The target was the 4'-phosphopantetheinyl transferase of Paludibacter.

Target sequence: MPKSYSILTEDIRLLVWDLTESIDELKKQLVLFNERELKNIVSEKRKREFLGVRVAMKKLLGKEVSIEHDSDGKPYLSDNCYQISISHSKNWIAVIAHPTCSIGVDIECPSDKIQKIYTRFLSPGEQKDLSGGRDISQLQLAWSVKEALYKIIGKEAVDFANQLRIFPFETKPSGKIMAQHVPTKKLYQLHFIQNSAYTLAYCVD

Starting antibody Fv, with heavy (H:) and light (L:) chains each numbered sequentially and target residues left unprefixed: VH: EVQLVESGGGLVQPGGSLRLSCAASGFTFSNYAMHWVRQATGKGLEWVSGITSSGKTDYPDSVKGRFTISRENAKNSLYLQMNSLRAGDTAVYYCARYNEGNRPGLDPFGVWGQGTTVTVSS VL: DIQMTQSPSTLSASVGDRVTITCRASQSIDDFFAWYQQKPGKAPKLLIYKDGNLASGVPSRFSGSGSGTEFTLTISSLQPDDFATYYCKQDLDGETFGQGTKVEIK

This is the structural model for those sequences.
Amino acid sequence: MPKSYSILTEDIRLLVWDLTESIDELKKQLVLFNERELKNIVSEKRKREFLGVRVAMKKLLGKEVSIEHDSDGKPYLSDNCYQISISHSKNWIAVIAHPTCSIGVDIECPSDKIQKIYTRFLSPGEQKDLSGGRDISQLQLAWSVKEALYKIIGKEAVDFANQLRIFPFETKPSGKIMAQHVPTKKLYQLHFIQNSAYTLAYCVD
Amino acid sequence: EVQLVESGGGLVQPGGSLRLSCAASGFTFSNYAMHWVRQATGKGLEWVSGITSSGKTDYPDSVKGRFTISRENAKNSLYLQMNSLRAGDTAVYYCARYNEGNRPGLDPFGVWGQGTTVTVSS
Amino acid sequence: DIQMTQSPSTLSASVGDRVTITCRASQSIDDFFAWYQQKPGKAPKLLIYKDGNLASGVPSRFSGSGSGTEFTLTISSLQPDDFATYYCKQDLDGETFGQGTKVEIK
Repeated sequence: MPKSYSILTEDIRLLVWDLTESIDELKKQLVLFNERELKNIVSEKRKREFLGVRVAMKKLLGKEVSIEHDSDGKPYLSDNCYQISISHSKNWIAVIAHPTCSIGVDIECPSDKIQKIYTRFLSPGEQKDLSGGRDISQLQLAWSVKEALYKIIGKEAVDFANQLRIFPFETKPSGKIMAQHVPTKKLYQLHFIQNSAYTLAYCVD
Repeated sequence: EVQLVESGGGLVQPGGSLRLSCAASGFTFSNYAMHWVRQATGKGLEWVSGITSSGKTDYPDSVKGRFTISRENAKNSLYLQMNSLRAGDTAVYYCARYNEGNRPGLDPFGVWGQGTTVTVSS
Repeated sequence: DIQMTQSPSTLSASVGDRVTITCRASQSIDDFFAWYQQKPGKAPKLLIYKDGNLASGVPSRFSGSGSGTEFTLTISSLQPDDFATYYCKQDLDGETFGQGTKVEIK
């Protein structure tokens, strides 16, 4: 099972996973999954994601866990041993855990369509800071940063253009980005990795 | 409970004007982009306007220049001012908000009102 | 101008049947896509969005697949509550609905 990136410390645990396995291969790695829940999933893609997320989380934490969802659809562990965040795009899965801190992760495959939609999630000032929307890599990174922050902040950040501000950053394969939740003025530091296959952003708060 | 309630529909002559209202409750209205969608009898759905939380507006060509979307965040209210009405504007008009927990302007309409009927006829 | 074309326009089915509805976009829209259900006299209801994500409260018998230009809604075992009209929608460039597919009792 190929992994693209990982962090395994006492605090942050992060895994980026290339989901290439069949449903049967993924099932062999799990004992705790609910057969009734899996049977109710019609889509083959969603079955693989359901299992793949659980396999990735097992490898991340060193033990198999039960993943549940709250009324808003946000994932959590039934034993609450860790705070978690999960993201997937096409075949890529990202899972992150922290014993106590709030966390968010986003992974996105490249898409030219970001150029059509960037004004929906960037303020005019941010658009100017990000080359007027000409740099697709910057737009995709800004998008993933705001998605990761939304997973931490929630409904107080639903207006990405006006409620989340990204400060200027250098285009690099990896690095840090500063952002602000505008209504509260709270600052966040995000980490990122950007390569030809995906853009990854995560935040620990 | 999240709710959207439209009002202001009615019968109007061609060339006339009408103002629709949508009262929102159960969520922080000022945080959400809002939309109007219409449906003529026996026909499909047609998006007719959107407004961001900051007041930026957008329209399809079919209504641009005739319809004006606006919002009053202090009153949790969305409006659609319709001018130069035509028979083709006859429809049920729905107020819509994007899905709960989704990104502004990037996710589908998850919350809908019950609609208000506009009839443009002589 | 992104056009959304649904097929079939009408289908007849019995409770328990597997139902498949297709929507084609005139150009690639990635996953900027959703499925809606509408019953007579009622507002539309969001069913599925993006990469087949189920909206809150939607039964697992509903599934969506596809990306780019071809999208499919599947109901694995049709229930009485599922007789309705179904619409697809793109939101990459403006908002455009398909013409609708009516699912009727056989």

All structures and effects on binding described here were predicted by computation, and none was measured in a laboratory.

## Trial 1: H:N31I + H:S53T

The pair H:N31I + H:S53T was expected to enhance affinity and replaced the starting design as the incumbent, the best design so far. In CDR-H1, H:Asn31 had hydrogen-bonded to the target's Gln163, whereas H:Ile31 packed against Val158, a suitably nonpolar partner. In CDR-H2, H:Thr53 kept the serine's hydrogen bond to Asp159, packed against that residue and also bonded to Asn162. Threonine adds a methyl group without giving up the hydroxyl. Either substitution, or both, could have supplied the gain.

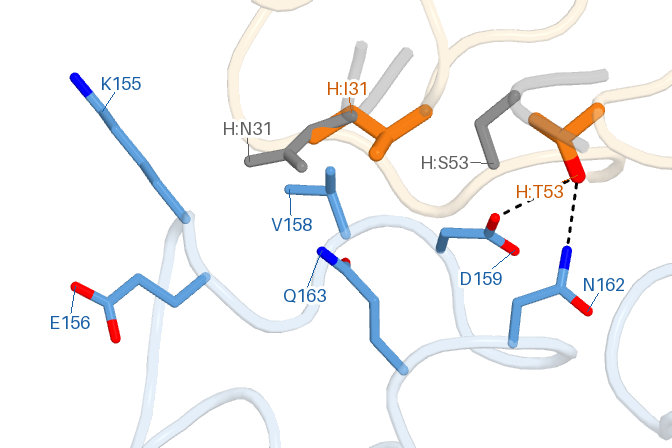
H:N31I + H:S53T near Val158, Asp159, Asn162 and Gln163, with old side chains gray, new ones orange and target residues blue. Only one of the repeated predictions is pictured each time, with dashes for its possible hydrogen bonds; only those that persist from model to model count as bonds in the text.

## Trial 2: H:L106Y

H:L106Y, in CDR-H3, was predicted to be strongly deleterious. H:Leu106 had lain against Ile117, Arg120 and Trp143 in the starting design, although it held no consistent contact in the incumbent. With tyrosine, the complex could not be modelled reliably. A long, rigid ring may have been too bulky for this space.

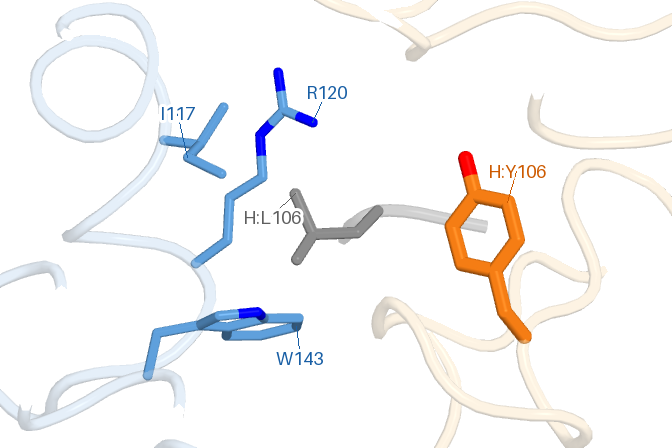
H:L106Y laid onto the incumbent's pose, beside Ile117, Arg120 and Trp143.

## Trial 3: L:F32Y

A large reduction in affinity was expected from L:F32Y in CDR-L1. L:Phe32 had packed against Ile117 on a target helix, and the variant had no dependable binding pose. Tyrosine differs only by a hydroxyl, so the likely cost was placing a polar group in a snug, nonpolar contact.

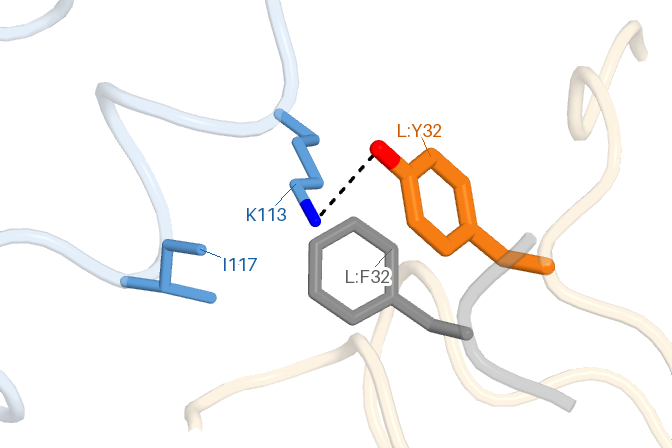
L:F32Y with Lys113 and Ile117.

## Trial 4: L:S28F

L:S28F, also in CDR-L1, was predicted to be highly deleterious. The serine had only grazed Lys113, yet phenylalanine left the antibody's placement uncertain. So faint a contact did not explain the loss, but evidently it had not signalled room for an aromatic ring.

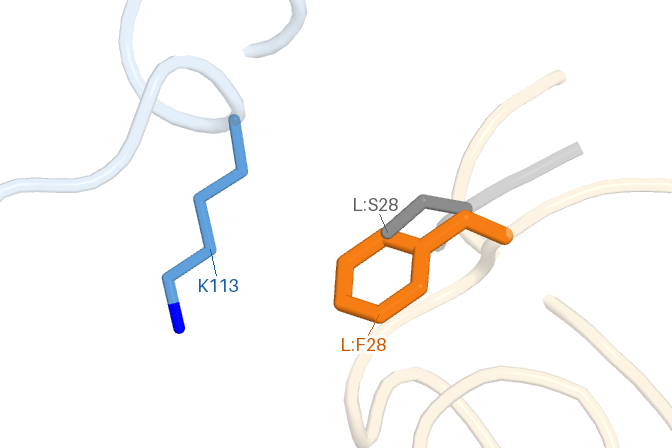
L:S28F beside Lys113.

## Trial 5: L:D30Y

The prediction for L:D30Y was neutral, and the incumbent stood. In CDR-L1, L:Asp30 had hydrogen-bonded to Ser111 and packed against Lys113. Tyrosine bonded to Asp112 instead and lay against Asp112, Lys113 and Lys116. Lys113 also gained a salt bridge from L:Asp31 and packing from L:Phe32, while losing contact with L:Leu92. The neighboring aspartate may have compensated for the removed charge, making this an exchange of comparable interactions.

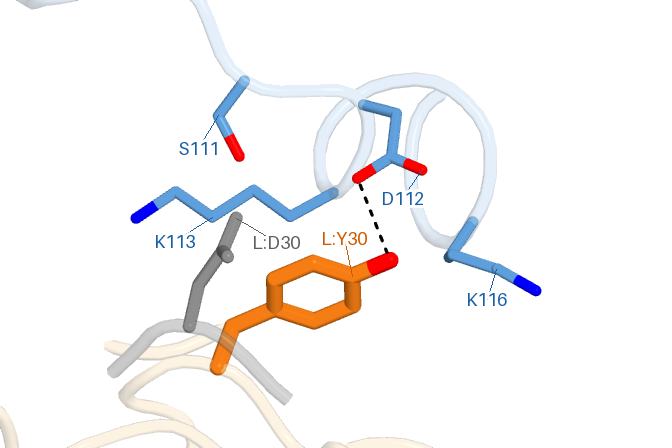
L:D30Y among Ser111, Asp112, Lys113 and Lys116.

## Trial 6: H:N102W

H:N102W was expected to reduce affinity sharply. H:Asn102, in CDR-H3, had no stable partner on the target, and no trustworthy pose emerged with tryptophan. No lost contact accounted for this. The asparagine follows a glycine and may have supported a loop shape that the large indole ring disturbed.

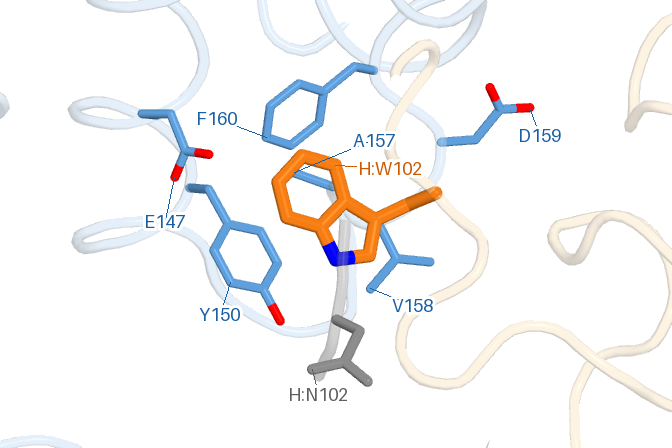
H:N102W laid onto the incumbent's pose, near Glu147, Tyr150, Val158, Asp159 and Phe160.

## Trial 7: H:P104F + L:Q27S

Together, H:P104F + L:Q27S were predicted to be severely deleterious. H:Pro104 in CDR-H3 had brushed Phe160, and L:Gln27 in CDR-L1 had brushed Lys116. The variant could not be placed with confidence. Proline restricts the backbone, so its removal could have loosened CDR-H3, but a contribution from the shortened light-chain residue could not be excluded.

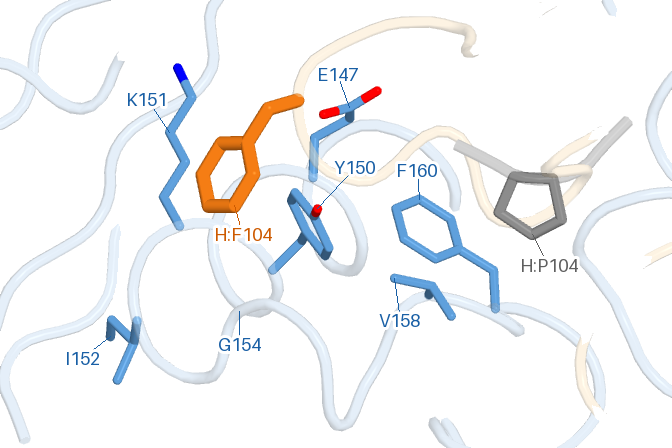
H:P104F laid onto the incumbent's pose, near Glu147, Tyr150, Val158 and Phe160.

## Trial 8: L:G52Y

L:G52Y, in CDR-L2, was predicted to be beneficial and was carried forward. Glycine had scarcely reached Arg46, whereas tyrosine packed against this helical residue. Aromatic rings pair well with both the flat guanidinium group and the aliphatic stem of arginine.

Next door, L:Asp51 lost its salt bridge to Lys45 and a backbone hydrogen bond to Arg46, but also escaped an unfavorable approach to Glu49. The new packing and the relief of repulsion plausibly outweighed the lost bonds.

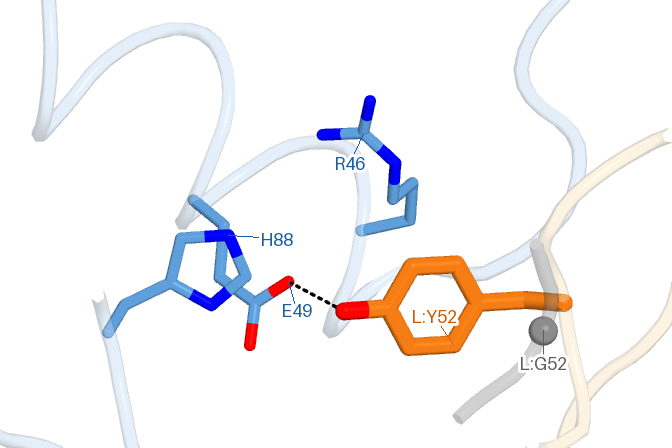
L:G52Y with Arg46, Glu49 and His88.

## Trial 9: H:L106F + L:D93W

Affinity was expected to fall steeply with H:L106F + L:D93W. In this incumbent, H:Leu106 packed against Ile117, Arg120 and Trp143, while L:Asp93 in CDR-L3 sat at the fringe of Lys116 and Arg120. The variant had no reliable pose. The result echoed H:L106Y, but a negative charge had also been removed near basic residues, so the blame could not be assigned.

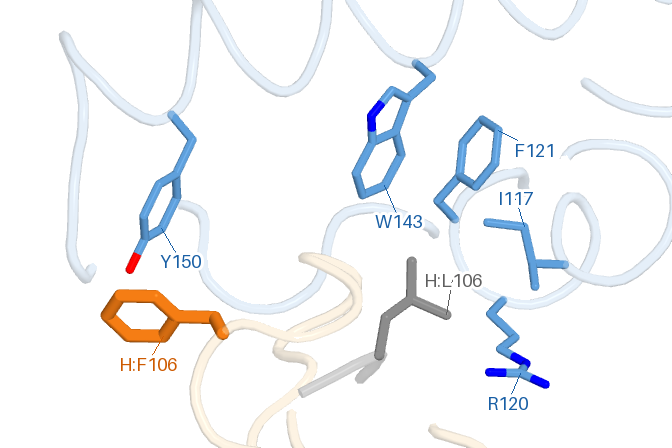
H:L106F laid onto the incumbent's pose, near Ile117, Arg120, Phe121, Trp143 and Tyr150.

## Trial 10: H:L106I

H:L106I was predicted to be neutral and was not kept. Isoleucine did not maintain the leucine's packing on Ile117, Arg120 and Trp143, which suggested that those contacts contributed little. Because it matches leucine in size, its tolerance also supported the idea that the aromatic replacements had been too large.

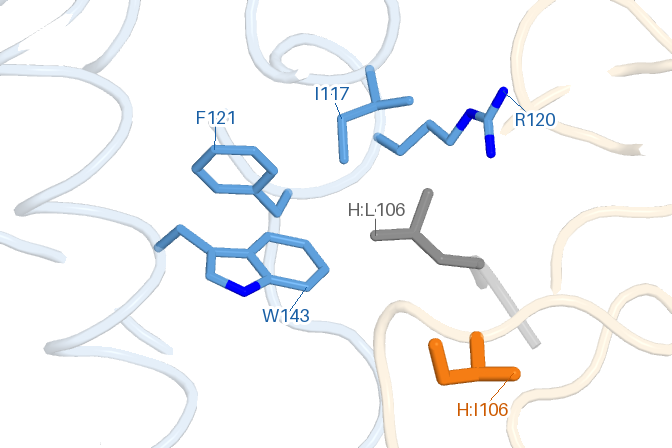
H:L106I near Ile117, Arg120, Phe121 and Trp143.

## Trial 11: L:D93S

L:D93S was expected to reduce affinity greatly. The aspartate had made only marginal contact with Lys116 and Arg120, yet serine left no credible pose. Electrostatic attraction acts beyond touching distance, so the carboxylate may have helped position CDR-L3 against this basic helix in a way that a neutral hydroxyl could not.

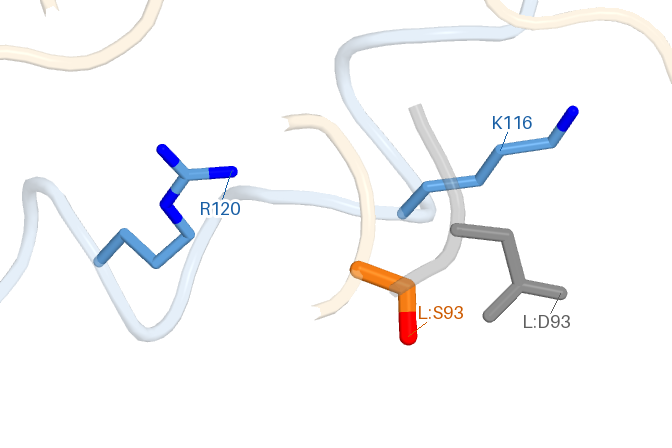
L:D93S beside Lys116 and Arg120.

## Trial 12: L:D93A

For L:D93A, the predicted effect was strongly deleterious. The light contact with Lys116 and Arg120 again gave way to an unresolved complex. Alanine, serine and the earlier tryptophan differ widely in size and polarity, but all lack a negative charge. That shared loss was the simplest explanation, although a role for aspartate in shaping the loop remained possible.

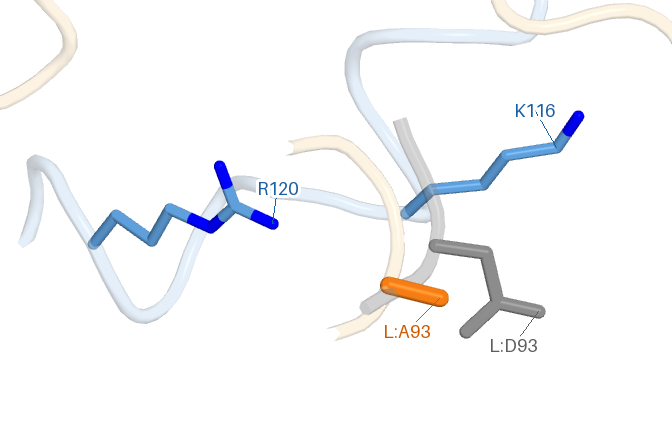
L:D93A beside Lys116 and Arg120.

## Trial 13: H:S54T

H:S54T, in CDR-H2, was expected to enhance affinity and became the incumbent. Serine had only skimmed Asn162. Threonine packed against Pro124, and the adjacent H:Thr53 gained a backbone hydrogen bond to Asn162. The extra methyl group suited proline's nonpolar ring, and the branched side chain may also have steadied the loop.

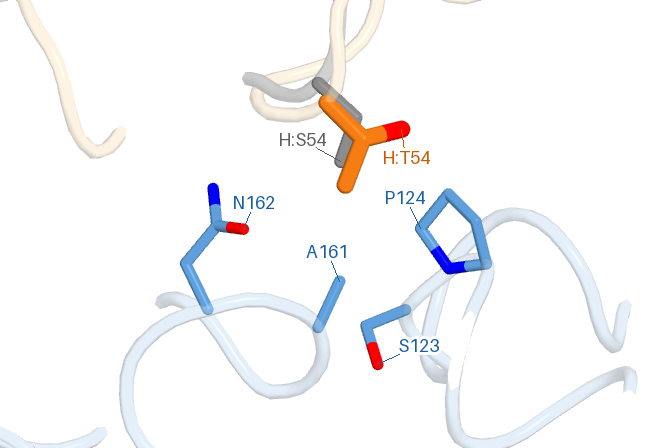
H:S54T near Ser123, Pro124, Ala161 and Asn162.

## Trial 14: H:I31T + L:L92F

The combination H:I31T + L:L92F was predicted to be highly deleterious. H:Ile31 had packed against Val158 and Asp159, but threonine made only glancing contact with Asp159 and Gln163. In CDR-L3, L:Phe92 preserved the leucine's packing on Lys113 and Lys116 and its backbone hydrogen bond to Arg120.

Elsewhere, H:Thr53 lost its backbone bond to Asn162 and H:Thr54 left Pro124, while framework residue L:Thr74 met Val42. These changes pointed toward a weakened heavy-chain contact, although neither substitution was tested alone.

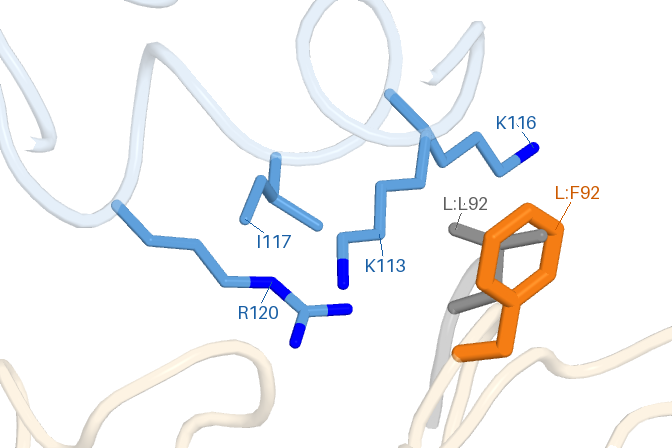
L:L92F with Lys113, Lys116, Ile117 and Arg120.

## Trial 15: H:T54F + L:I29D

H:T54F + L:I29D was expected to reduce affinity by a wide margin. H:Phe54 packed against Ala161 instead of Pro124, and H:Thr53 lost its backbone bond to Asn162. In CDR-L1, L:Asp29 packed and formed a salt bridge with Lys113, which isoleucine had hardly reached, but L:Asp30 lost its contacts with Ser111 and Lys113.

New CDR-H3 contacts, from H:Asn102 to Val158 and Asp159 and from H:Arg103 to Tyr150, did not compensate. Either substitution may have distorted its loop, the ring through bulk or the aspartate by replacing a hydrophobic residue that often anchors CDR-L1.

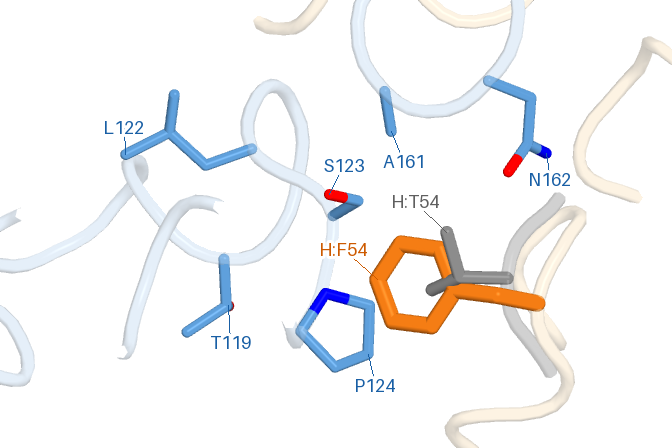
H:T54F near Pro124, Ala161 and Asn162.

## Trial 16: H:L106I

Tested on the updated incumbent, H:L106I was predicted to leave affinity essentially unchanged and was set aside. Neither leucine nor isoleucine contacted the target consistently. H:Asn102 gained packing on Asp159 and L:Gln27 a hydrogen bond to Lys116, while H:Thr54 lost Pro124. The Pro124 contact therefore appeared replaceable.

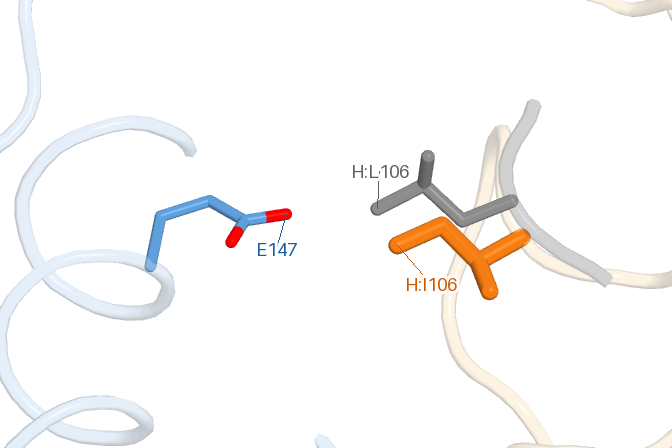
H:L106I with Glu147.

## Trial 17: H:I31L + L:Y52G

A large loss of affinity was expected from H:I31L + L:Y52G. H:Ile31 had packed against Val158 and Asp159, and L:Tyr52 against Arg46, whereas the variant had no convincing pose. Restoring glycine undid an earlier gain, but previous designs had been modelled well with it, so leucine's different branching may have contributed too.

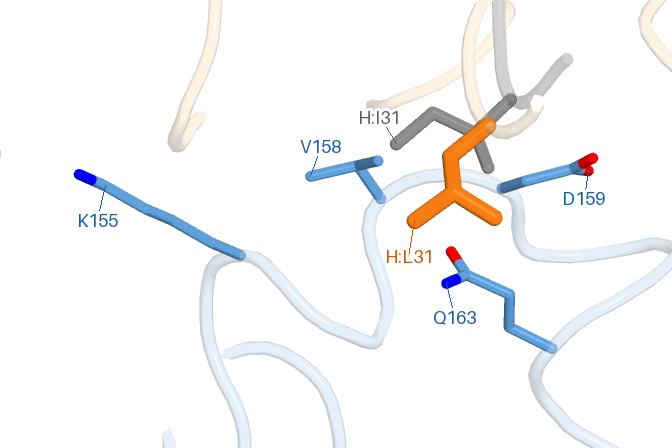
H:I31L near Lys155, Val158, Asp159 and Gln163.

## The resulting design

The best design was the incumbent from trial 13, carrying H:N31I + H:S53T + H:S54T + L:G52Y. It had a confidently modelled interface and was expected to enhance affinity greatly over the starting antibody.

Final sequence: VH: EVQLVESGGGLVQPGGSLRLSCAASGFTFSIYAMHWVRQATGKGLEWVSGITTTGKTDYPDSVKGRFTISRENAKNSLYLQMNSLRAGDTAVYYCARYNEGNRPGLDPFGVWGQGTTVTVSS VL: DIQMTQSPSTLSASVGDRVTITCRASQSIDDFFAWYQQKPGKAPKLLIYKDYNLASGVPSRFSGSGSGTEFTLTISSLQPDDFATYYCKQDLDGETFGQGTKVEIK

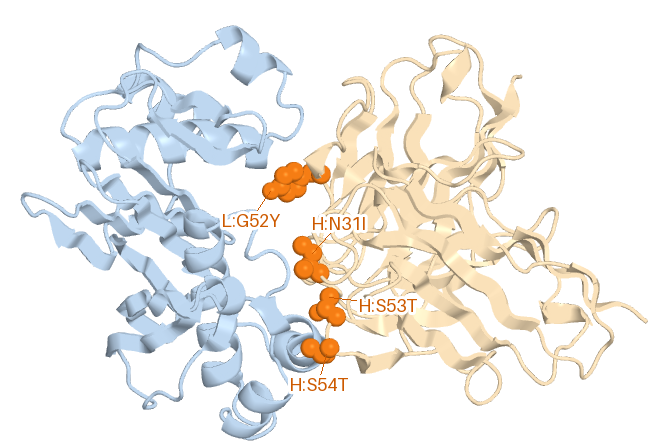
The whole final complex, with the target pale blue, the binder pale orange and side chains that differ from the start as orange spheres.

## What the predictions favored

On the heavy chain, the predictions favored compact, branched side chains: nonpolar H:Ile31 against Val158 and Asp159, H:Thr53 hydrogen-bonding to Asp159 and Asn162, and H:Thr54 beside Pro124. H:Arg103, which was never varied, supplied a positive charge for Glu147.

On the light chain, they favored an aromatic L:Tyr52 against Arg46 and a nonpolar L:Phe32 against Ile117. The basic helix was met by acidic residues, with L:Asp30 forming a salt bridge to Lys113 and L:Asp93 to Lys116 in the final model. Of these, L:Asp30 could give way to tyrosine, whereas every replacement of L:Asp93 fared badly. L:Leu92 packed against those lysines, the backbones of L:Asp91 and L:Leu92 bonded to Arg120, and framework residue L:Ser63 rested on Val42.

The predictions disfavored removing the charge of L:Asp93, adding a hydroxyl to L:Phe32, and placing large rings at H:102, H:106 or L:28. Rings at H:54 and H:104 were also suspect, though tested only in pairs. Added bulk was favored where it found a suitable partner, as at Arg46, and a residue with little direct contact was not necessarily free to change.